User: The target is Spermatogenesis-associated protein 4: MLPREVLKWLQSLDLSLPIRNTRRDFSNGYLIAEIFSWYYPKEIQMHSFDNGTSIETKTGNWSIITRFFQRQEFVIPREEIEGTIHCKPAAAQLLVQRIYAILTNRK

The starting nanobody, numbered sequentially, is: QVQLVESGGGLVQAGGSLRLSCAASGYTDDDYIMGWFRQAPGKEREGVAAMIIGIDITLYADSVKGRFTISRDKGKNTVYLQMDSLKPEDTATYYCAANNGPSFNSGMDHWGQGTQVTVSS

Co-folded model of the target and the binder:
Amino acid sequence: MLPREVLKWLQSLDLSLPIRNTRRDFSNGYLIAEIFSWYYPKEIQMHSFDNGTSIETKTGNWSIITRFFQRQEFVIPREEIEGTIHCKPAAAQLLVQRIYAILTNRK
Amino acid sequence: QVQLVESGGGLVQAGGSLRLSCAASGYTDDDYIMGWFRQAPGKEREGVAAMIIGIDITLYADSVKGRFTISRDKGKNTVYLQMDSLKPEDTATYYCAANNGPSFNSGMDHWGQGTQVTVSS
């Protein structure tokens, strides 16, 4: 389960999709992209992403996201990204908490 | 230009293993994606496994997770698909594919000729 302050932060973003199962719902990268589109609207634009489950969709979404992470020099463990993609226990929770820290402390 | 050559297909009994290879030439970019797709008769082509080259993050279709492993030889432009615990439903023509750019809305840019995998019961 995500911490309460992270859930409140996600709610403040008014995301297009409900988060019902953190492990599954972040797997294709679409919600991750949407979070970043609020903070980096010139870099991440949602028309480049699809909300689907095919290998092509997931690969495409995550290729854009990981390249964006490199450009911004965000320090995000590979294991958190791969674990989220593969729906491993706790991986998406750790990744989203890290993203929360990055985006709320970037002063 | 990118050229892809698959090998390693064949006939195998259910529960068996095969290793597919895809030799690639003509790489020009760091943002390179390679993957394996398959098509059974009368079905649409589907993605099986893919790798974001460079950081080497891997992705798998749900139907093959835990049974198939995509890997690469960093010293050579060769990508592998290790297929374990094969099932008759894995029978298909397997294609290596690559995309040289960041855009996935256009799909894969380069395709191999395919290699047949047949899994008998």
């Amino acid at each position: 389960m995500l911490p309460r302050e992270v859930l409140k932060w996600l709610q403040s973003l008014d995301l297009s999709l409900p988060i019902r199962n953190t492990r599954r719902d972040f797997s294709n990268g679409y919600l991750i992209a949407e979070i970043f589109s609020w903070y980096y609207p010139k870099e991440i634009q949602m028309h480049s992403f699809d909300n689907g489950t095919s290998i092509e969709t997931k690969t495409g979404n995550w290729s854009i996201i990981t390249r964006f992470f490199q450009r911004q020099e965000f320090v995000i463990p590979r294991e958190e990204i791969e674990g989220t993609i593969h729906c491993k226990p706790a991986a998406a929770q750790l990744l989203v908490q890290r993203i929360y820290a990055i985006l709320t402390n970037r002063k | 230009q990118v050229q892809l050559v698959e090998s390693g297909g064949g006939l195998v009994q259910a529960g068996g293993s095969l290793r597919l290879s895809c030799a690639a030439s003509g790489y020009t970019d760091d943002d390179y994606i390679m993957g394996w797709f398959r098509q059974a008769p009368g079905k649409e082509r589907e993605g099986v496994a893919a790798m974001i080259i460079g950081i080497d993050i891997t992705l798998y279709a749900d139907s093959v997770k835990g049974r198939f492993t995509i890997s690469r030889d960093k010293g050579k432009n060769t990508v592998y698909l290790q297929m374990d615990s094969l099932k008759p439903e894995d029978t298909a023509t397997y294609y290596c594919a690559a995309n040289n750019g960041p855009s996935f809305n256009s799909g894969m840019d380069h395709w191999g000729q395919g290699t047949q995998v047949t899994v008998s019961s």

Reply: All structures and binding effects here are computed, not measured, and would need experimental confirmation.

User: What's the predicted effect on binding of tryptophan in place of the binder's Ile52?

Reply: Strongly negative, by prediction. Ile52, in CDR2, rests against the target's Trp62 and Ser63. With tryptophan no reliable complex emerges, suggesting too little room for its double ring.

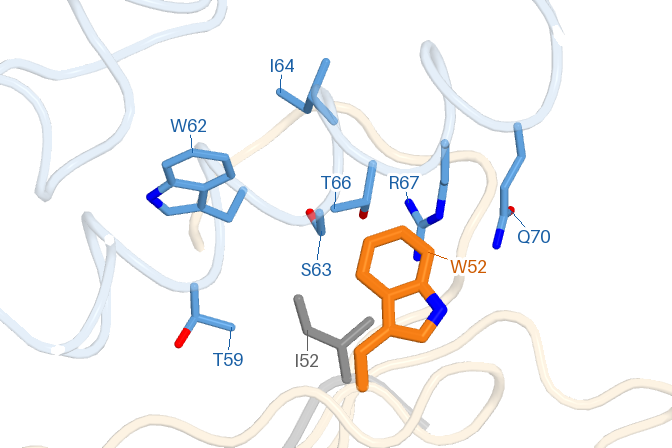
Tryptophan in place of Ile52 near target Trp62 and Ser63, with the old side chain gray, the new orange and target residues blue. In every panel, a dashed line is a polar contact in that particular model; the text follows the consensus of the predictions, so the two can differ.

User: Is glutamine in place of Ile33 expected to bind better or worse than the parent sequence?

Reply: Far better, as modelled. In CDR1, Ile33 only packs against the target's Thr59. Glutamine keeps that contact and hydrogen-bonds to Thr59 and the Gly60 backbone, so its amide may suit this polar patch. The binder also shifts, adding CDR2 packing. This becomes the parent sequence.

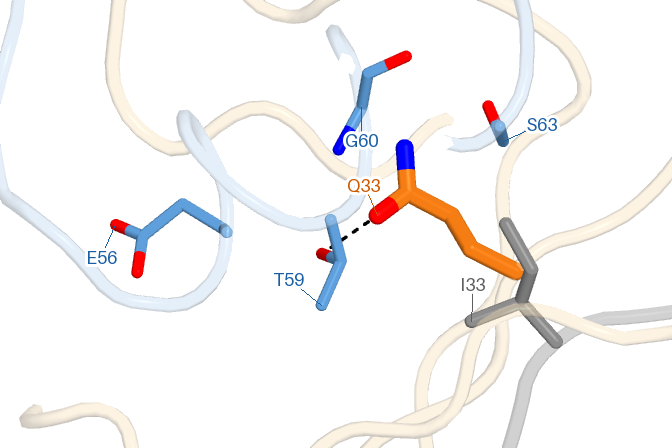
Glutamine in place of Ile33, with target Thr59 and Gly60.

User: With valine in place of Ala50, arginine in place of Ile52 and asparagine in place of Asp56, is predicted binding weaker or stronger?

Reply: Much weaker in the prediction, with no dependable pose. The originals contact the target's Thr59, Trp62 and Arg78, among others. A long, charged arginine may fit poorly beside Trp62, but this step doesn't isolate it.

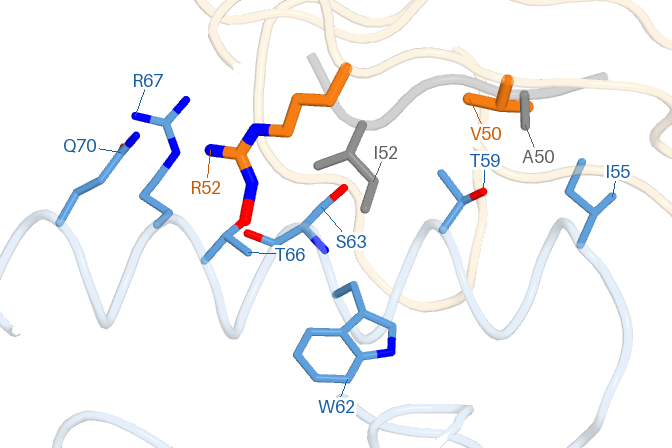
Arginine in place of Ile52 and valine in place of Ala50, with target Thr59 and Trp62.

User: Summarise the consequence of leucine in place of Asp30, arginine in place of Ile52 and aspartate in place of Ser103.

Reply: Greatly reduced predicted binding, again without a trustworthy pose. In the parent sequence, Asp30 has a backbone hydrogen bond to the target's Arg67, and Ser103 has no lasting contact. Arginine at binder position 52 is the shared suspect in these two steps.

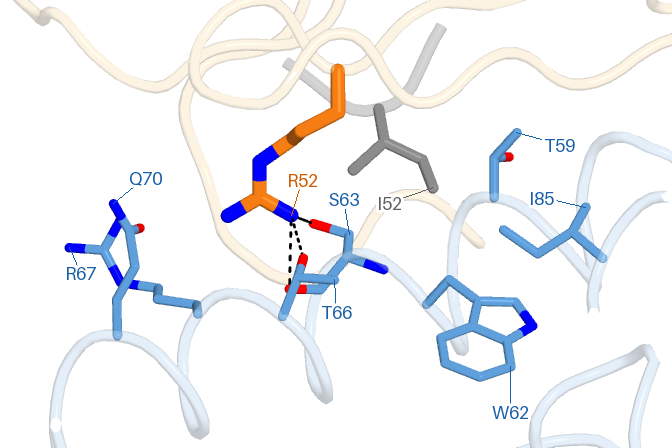
Arginine in place of Ile52, with target Trp62 and Ser63.

User: What's tryptophan in place of Leu59 expected to do to binding?

Reply: Diminish it sharply, as computed. This CDR2 leucine lies against the target's Ile55, Lys58, Thr59 and Ile85. Tryptophan keeps them all and reaches Trp62, while the binder's Ile55 loses target Arg78. The contacts hardly explain the drop, though the bulk may strain the fit.

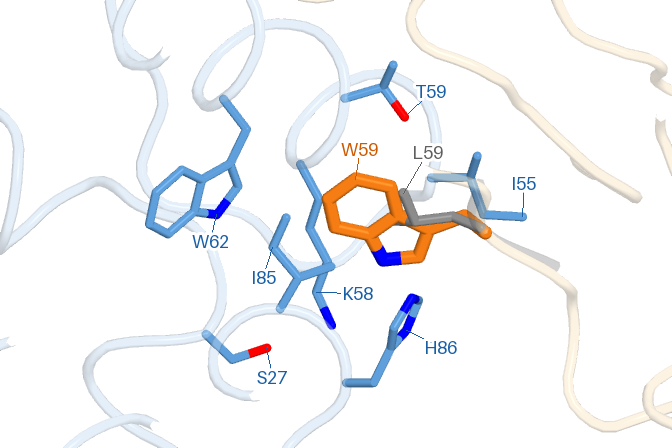
Tryptophan in place of Leu59, with target Lys58, Trp62 and Ile85.

User: Do tyrosine in place of Asp31, lysine in place of Ile57 and serine in place of Thr58 strengthen or weaken the predicted complex?

Reply: They weaken the modelled complex greatly. Tyr31 gains a backbone hydrogen bond to the target's Arg67. Lys57 forms a salt bridge with target Glu82, but gives up packing on Ile81 and Ile85 and brings positive charge near Arg78. Ser58 loses the backbone bond to target His86. The CDR2 losses plausibly outweigh the gains.

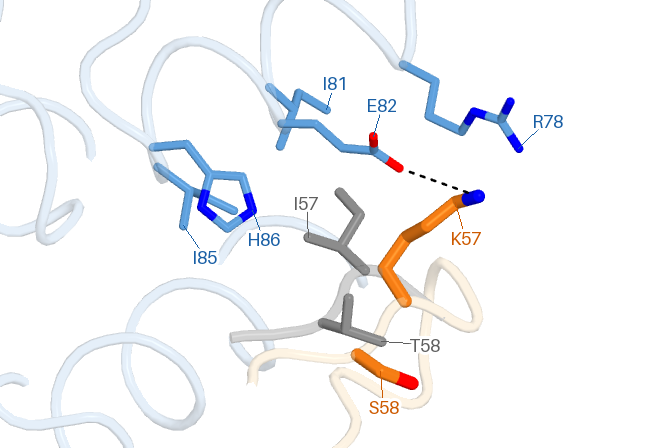
Lysine in place of Ile57 and serine in place of Thr58, with target Arg78, Glu82 and His86.

User: What's the effect of leucine in place of Ile52, phenylalanine in place of Ile55 and glutamate in place of Asn100?

Reply: Positive, by prediction. Leu52 keeps the target's Trp62 and Ser63. Phe55 trades target Arg78 for Thr66, Arg67 and Gln70, whose side chains offer its ring a broad surface. Glu100, in CDR3, gains a backbone hydrogen bond to target Arg67. The pose shifts: binder Thr58 adds hydrogen bonds to target Glu82 and His86, while binder Gln33 loses its bond to Thr59. Credit can't be divided, and all three enter the parent sequence.

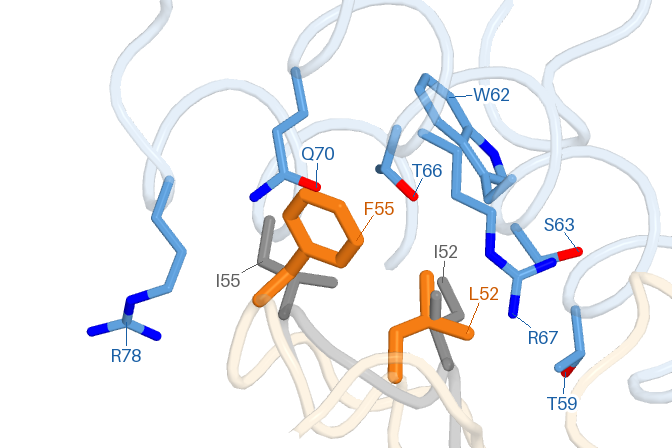
Leucine in place of Ile52 and phenylalanine in place of Ile55, with target Trp62, Thr66 and Gln70.

User: Is arginine in place of Asp31, with asparagine in place of Tyr32 and phenylalanine in place of Ala50, expected to bind better or worse?

Reply: Worse; predicted binding drops. Arg31 forfeits aspartate's salt bridge with the target's Arg67. Asn32 packs on that arginine and Phe50 reaches target Ile55 and Glu56, but the binder moves and its Thr58 loses the bonds to target Glu82. The lost polar contacts may matter more than the added packing.

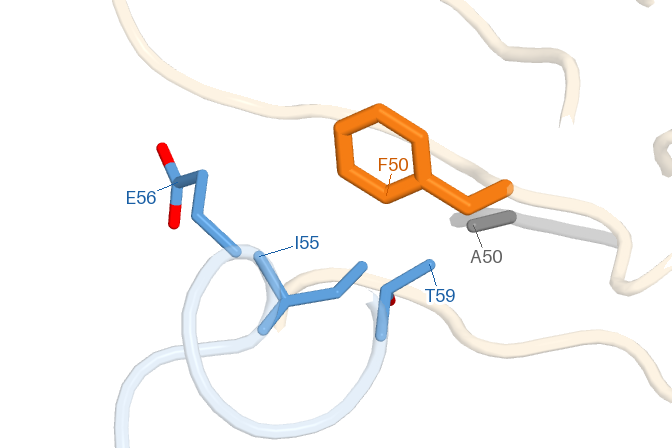
Phenylalanine in place of Ala50, with target Ile55, Glu56 and Thr59.

User: Would lysine in place of Asp31, arginine in place of Tyr32 and proline in place of Gln33 make predicted binding weaker or stronger?

Reply: Far weaker, as modelled. Lys31 swaps the salt bridge with the target's Arg67 for a backbone hydrogen bond, and Arg32, like tyrosine, only grazes it. Pro33 packs on target Thr59 but loses the bond glutamine now makes to Arg67. Turning CDR1 positive beside an arginine probably hurts.

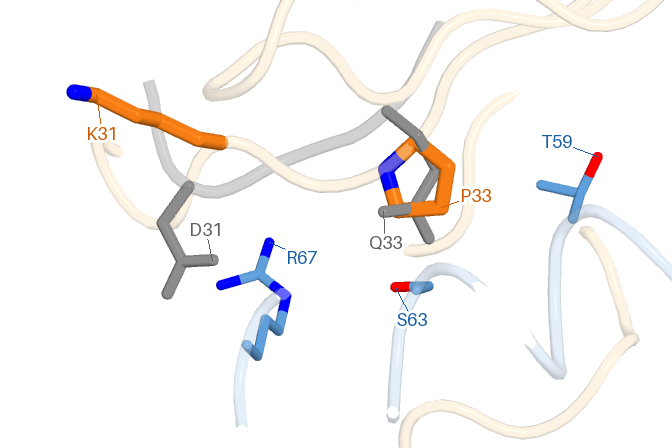
Proline in place of Gln33 and lysine in place of Asp31, with target Thr59 and Arg67.

User: Summarise the consequence of threonine in place of Pro102.

Reply: Reduced binding is expected. Both residues pack against the target's Ile64 from CDR3, but threonine loses the backbone hydrogen bond to target Ser63. Its branched side chain may seat the loop less well.

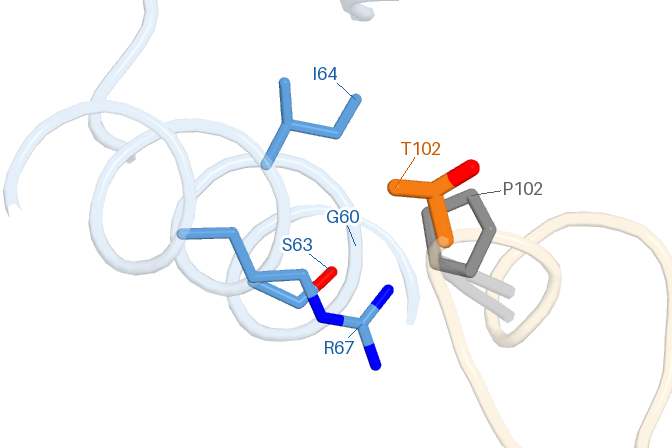
Threonine in place of Pro102, with target Ser63 and Ile64.

User: What are arginine in place of Ala50, methionine in place of Glu100 and lysine in place of Gly101 likely to do?

Reply: They are predicted to diminish binding a great deal. Arg50 gains a salt bridge to the target's Glu56 and a hydrogen bond to Thr59. However, the pose changes, both CDR3 positions lose their backbone bonds to target Arg67, and binder Thr58 loses a bond to His86. One new ion pair apparently can't repay that.

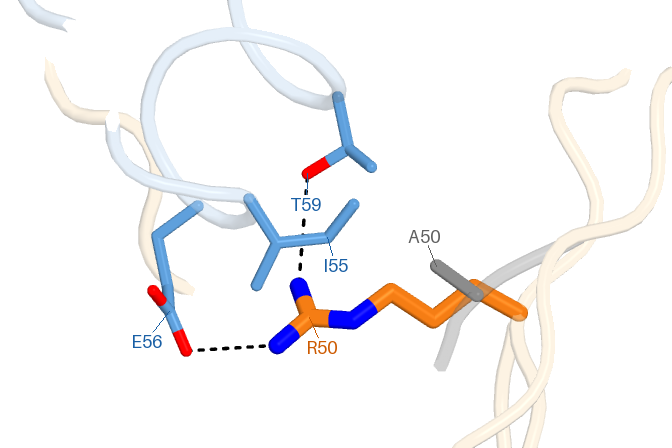
Arginine in place of Ala50, with target Glu56 and Thr59.

User: Does aspartate in place of Leu59 strengthen or weaken the modelled complex?

Reply: It weakens it severely in the prediction. Aspartate forms a salt bridge with the target's Lys58 and still touches Ile85, but leucine's packing on Lys58 and Thr59 goes, as does a bond from binder Thr58 to target His86. This spot seems to prefer a nonpolar side chain.

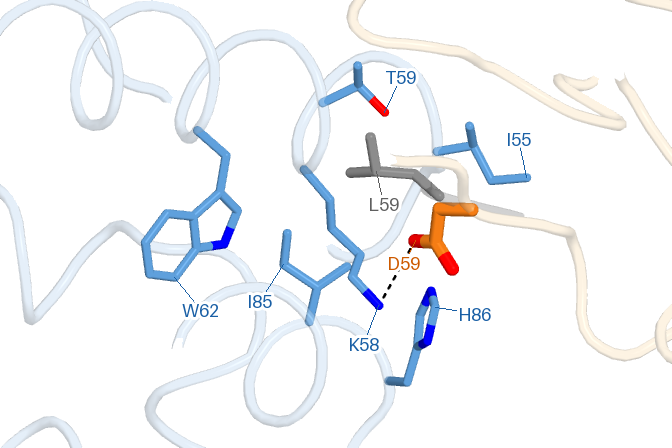
Aspartate in place of Leu59, with target Lys58, Thr59 and Ile85.

User: What's the effect of phenylalanine in place of Asn105?

Reply: Neutral, as computed. In CDR3, Asn105 only brushes the target's Glu56, whereas phenylalanine lies against target Ser48 and Phe49. That peripheral packing seems to add little, and the parent sequence stays.

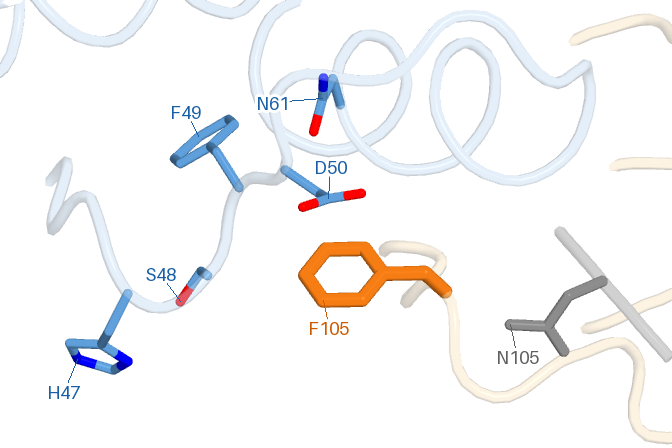
Phenylalanine in place of Asn105, with target Ser48 and Phe49 and the old binder overlaid on the new pose.

User: Is phenylalanine in place of Tyr32, with serine in place of Asp56 and isoleucine in place of Leu59, predicted to bind better or worse?

Reply: Neither; the prediction is about the same, so none is kept. Phe32 still just skims the target's Arg67. Ser56 retains the bond to target Arg78, which runs through the backbone and so needn't depend on aspartate. Ile59 preserves leucine's packing and adds target Ile55.

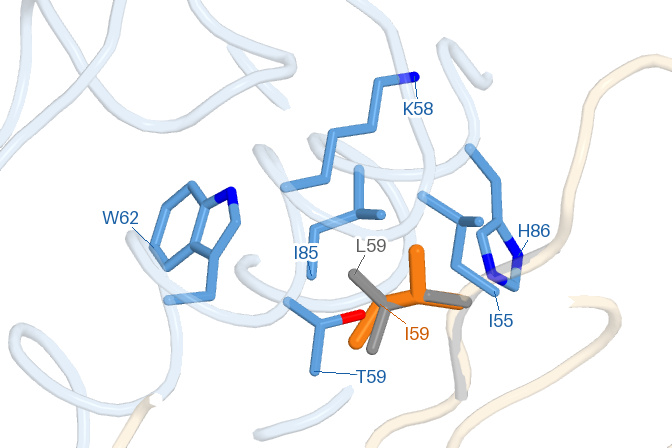
Isoleucine in place of Leu59, with target Ile55, Lys58 and Ile85.

User: With leucine in place of Phe55, isoleucine in place of Leu59 and alanine in place of Gly101, is computed binding weaker or stronger?

Reply: Neither; the predictions are roughly equal, and the parent sequence stands. Of the ring's target partners, Leu55 keeps only Thr66. Ala101 loses the backbone bond to target Arg67, and Ile59 packs as leucine does. The contacts don't explain why these losses cost so little.

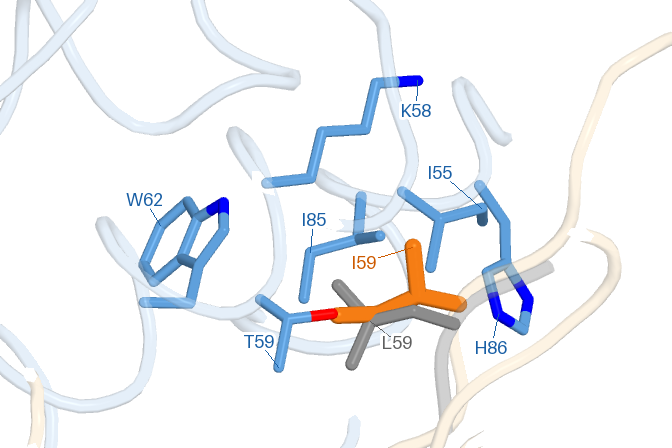
Isoleucine in place of Leu59, with target Lys58, Thr59 and Ile85.

User: Summarise the consequence of tryptophan in place of Leu52.

Reply: Drastically reduced predicted binding. Leucine fits against the target's Trp62 and Ser63, while tryptophan again yields no credible pose. The same result in two backgrounds supports a size limit here.

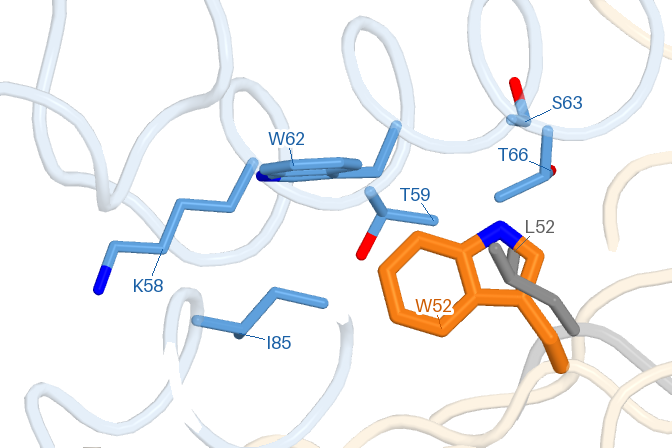
Tryptophan in place of Leu52, with target Trp62 and Ser63.

User: What are alanine in place of Ile57, isoleucine in place of Leu59 and arginine in place of Pro102 likely to do?

Reply: They are expected to diminish binding. Ala57 touches the target's Glu82 but gives up Arg78 and Ile81. Arg102 loses the bond to target Ser63 and the packing on Ile64. Ile59 keeps its contacts and seemed tolerated earlier, so the other two substitutions are likelier causes.

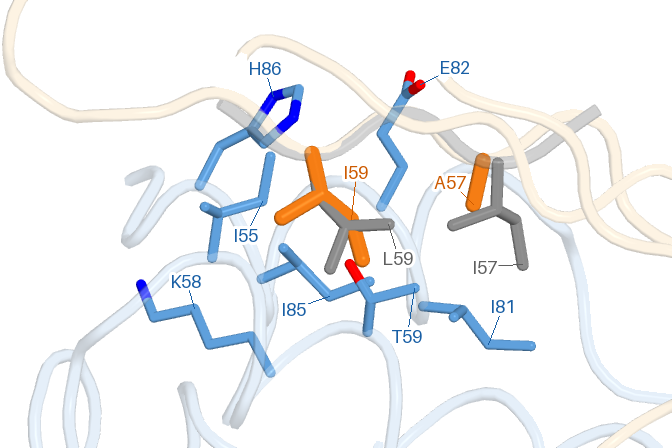
Isoleucine in place of Leu59 and alanine in place of Ile57, with target Ile81, Glu82 and Ile85.

User: Do isoleucine in place of Gln33, lysine in place of Gly54 and serine in place of Pro102 strengthen or weaken the predicted complex?

Reply: They strengthen the modelled complex. Ile33 exchanges a hydrogen bond to the target's Arg67 for packing on Thr59 and Ser63. Lys54 packs against and hydrogen-bonds to target Gln70, where glycine had no steady contact. Ser102 keeps target Ile64 and bonds to Ser63 and Arg67, perhaps fitting where branched threonine couldn't. No substitution is isolated, and all three join the parent sequence.

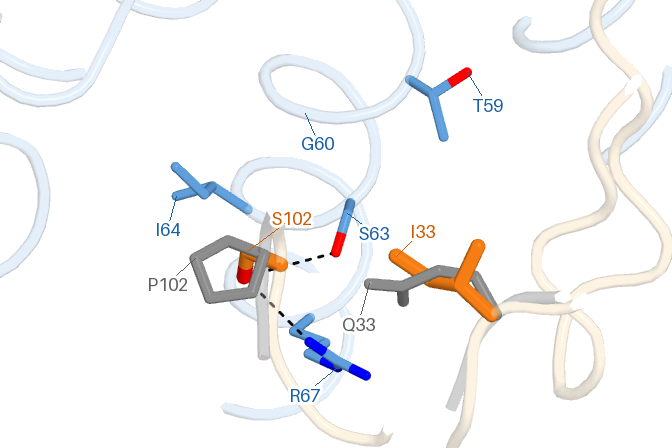
Serine in place of Pro102 and isoleucine in place of Gln33, with target Thr59, Ser63 and Arg67.

User: What's the effect of isoleucine in place of Leu52, valine in place of Thr58 and phenylalanine in place of Leu59?

Reply: Negative, by prediction. Ile52 loses leucine's recently gained contact with the target's Thr66. Valine has no hydroxyl, and of Thr58's bonds to target Glu82 and His86, only a backbone bond to His86 survives. Phe59 adds target Ile55 and Trp62, which evidently doesn't compensate.

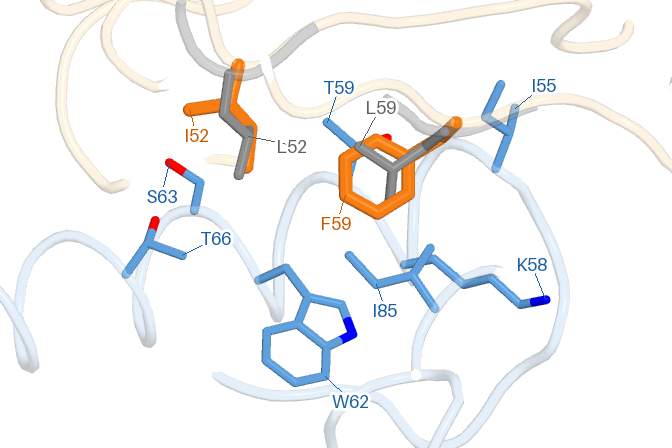
Phenylalanine in place of Leu59 and isoleucine in place of Leu52, with target Trp62, Thr66 and Ile85.

User: Which design comes out best, and what does this target want?

Reply: The one that gains Lys54 and Ser102 and restores Ile33. It has a confident modelled interface and is predicted to bind far better than the start: QVQLVESGGGLVQAGGSLRLSCAASGYTDDDYIMGWFRQAPGKEREGVAAMLIKFDITLYADSVKGRFTISRDKGKNTVYLQMDSLKPEDTATYYCAANEGSSFNSGMDHWGQGTQVTVSS

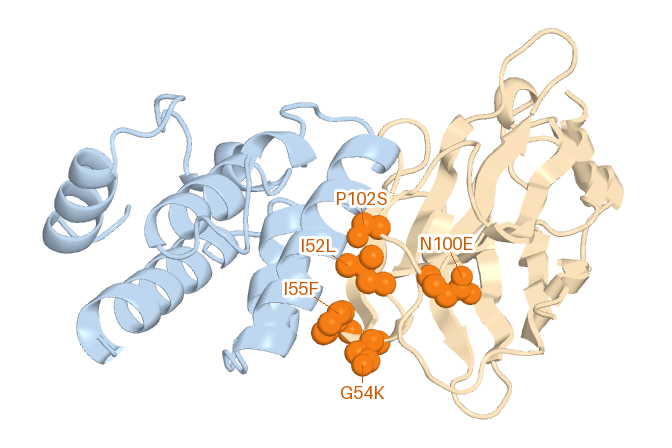
The final complex, target pale blue and binder pale orange, with side chains that differ from the start as orange spheres.

The predictions favor a binder whose CDR2 lays medium-sized nonpolar side chains on the target's helices: leucine at 52 against Trp62, isoleucine at 57 against Ile81, and leucine or isoleucine at 59 against Thr59 and Ile85. Binder position 55 takes phenylalanine or leucine beside target Thr66.

The favored polar contacts are binder Thr58 with target Glu82 and His86, binder Lys54 with target Gln70, and binder Asp31, Ser102 and the backbone at 100 and 101 around target Arg67. Glutamine at binder position 33 helps in the starting background, but isoleucine serves in the later one.

The clearest things to avoid on the binder are tryptophan at 52 or 59, aspartate at 59 and threonine at 102. Combined substitutions also argue against positive charge at 31, 52 or 57, large residues at 50, and losing the hydroxyl at 58. New salt bridges that come at the expense of existing packing or hydrogen bonds are not predicted to pay off.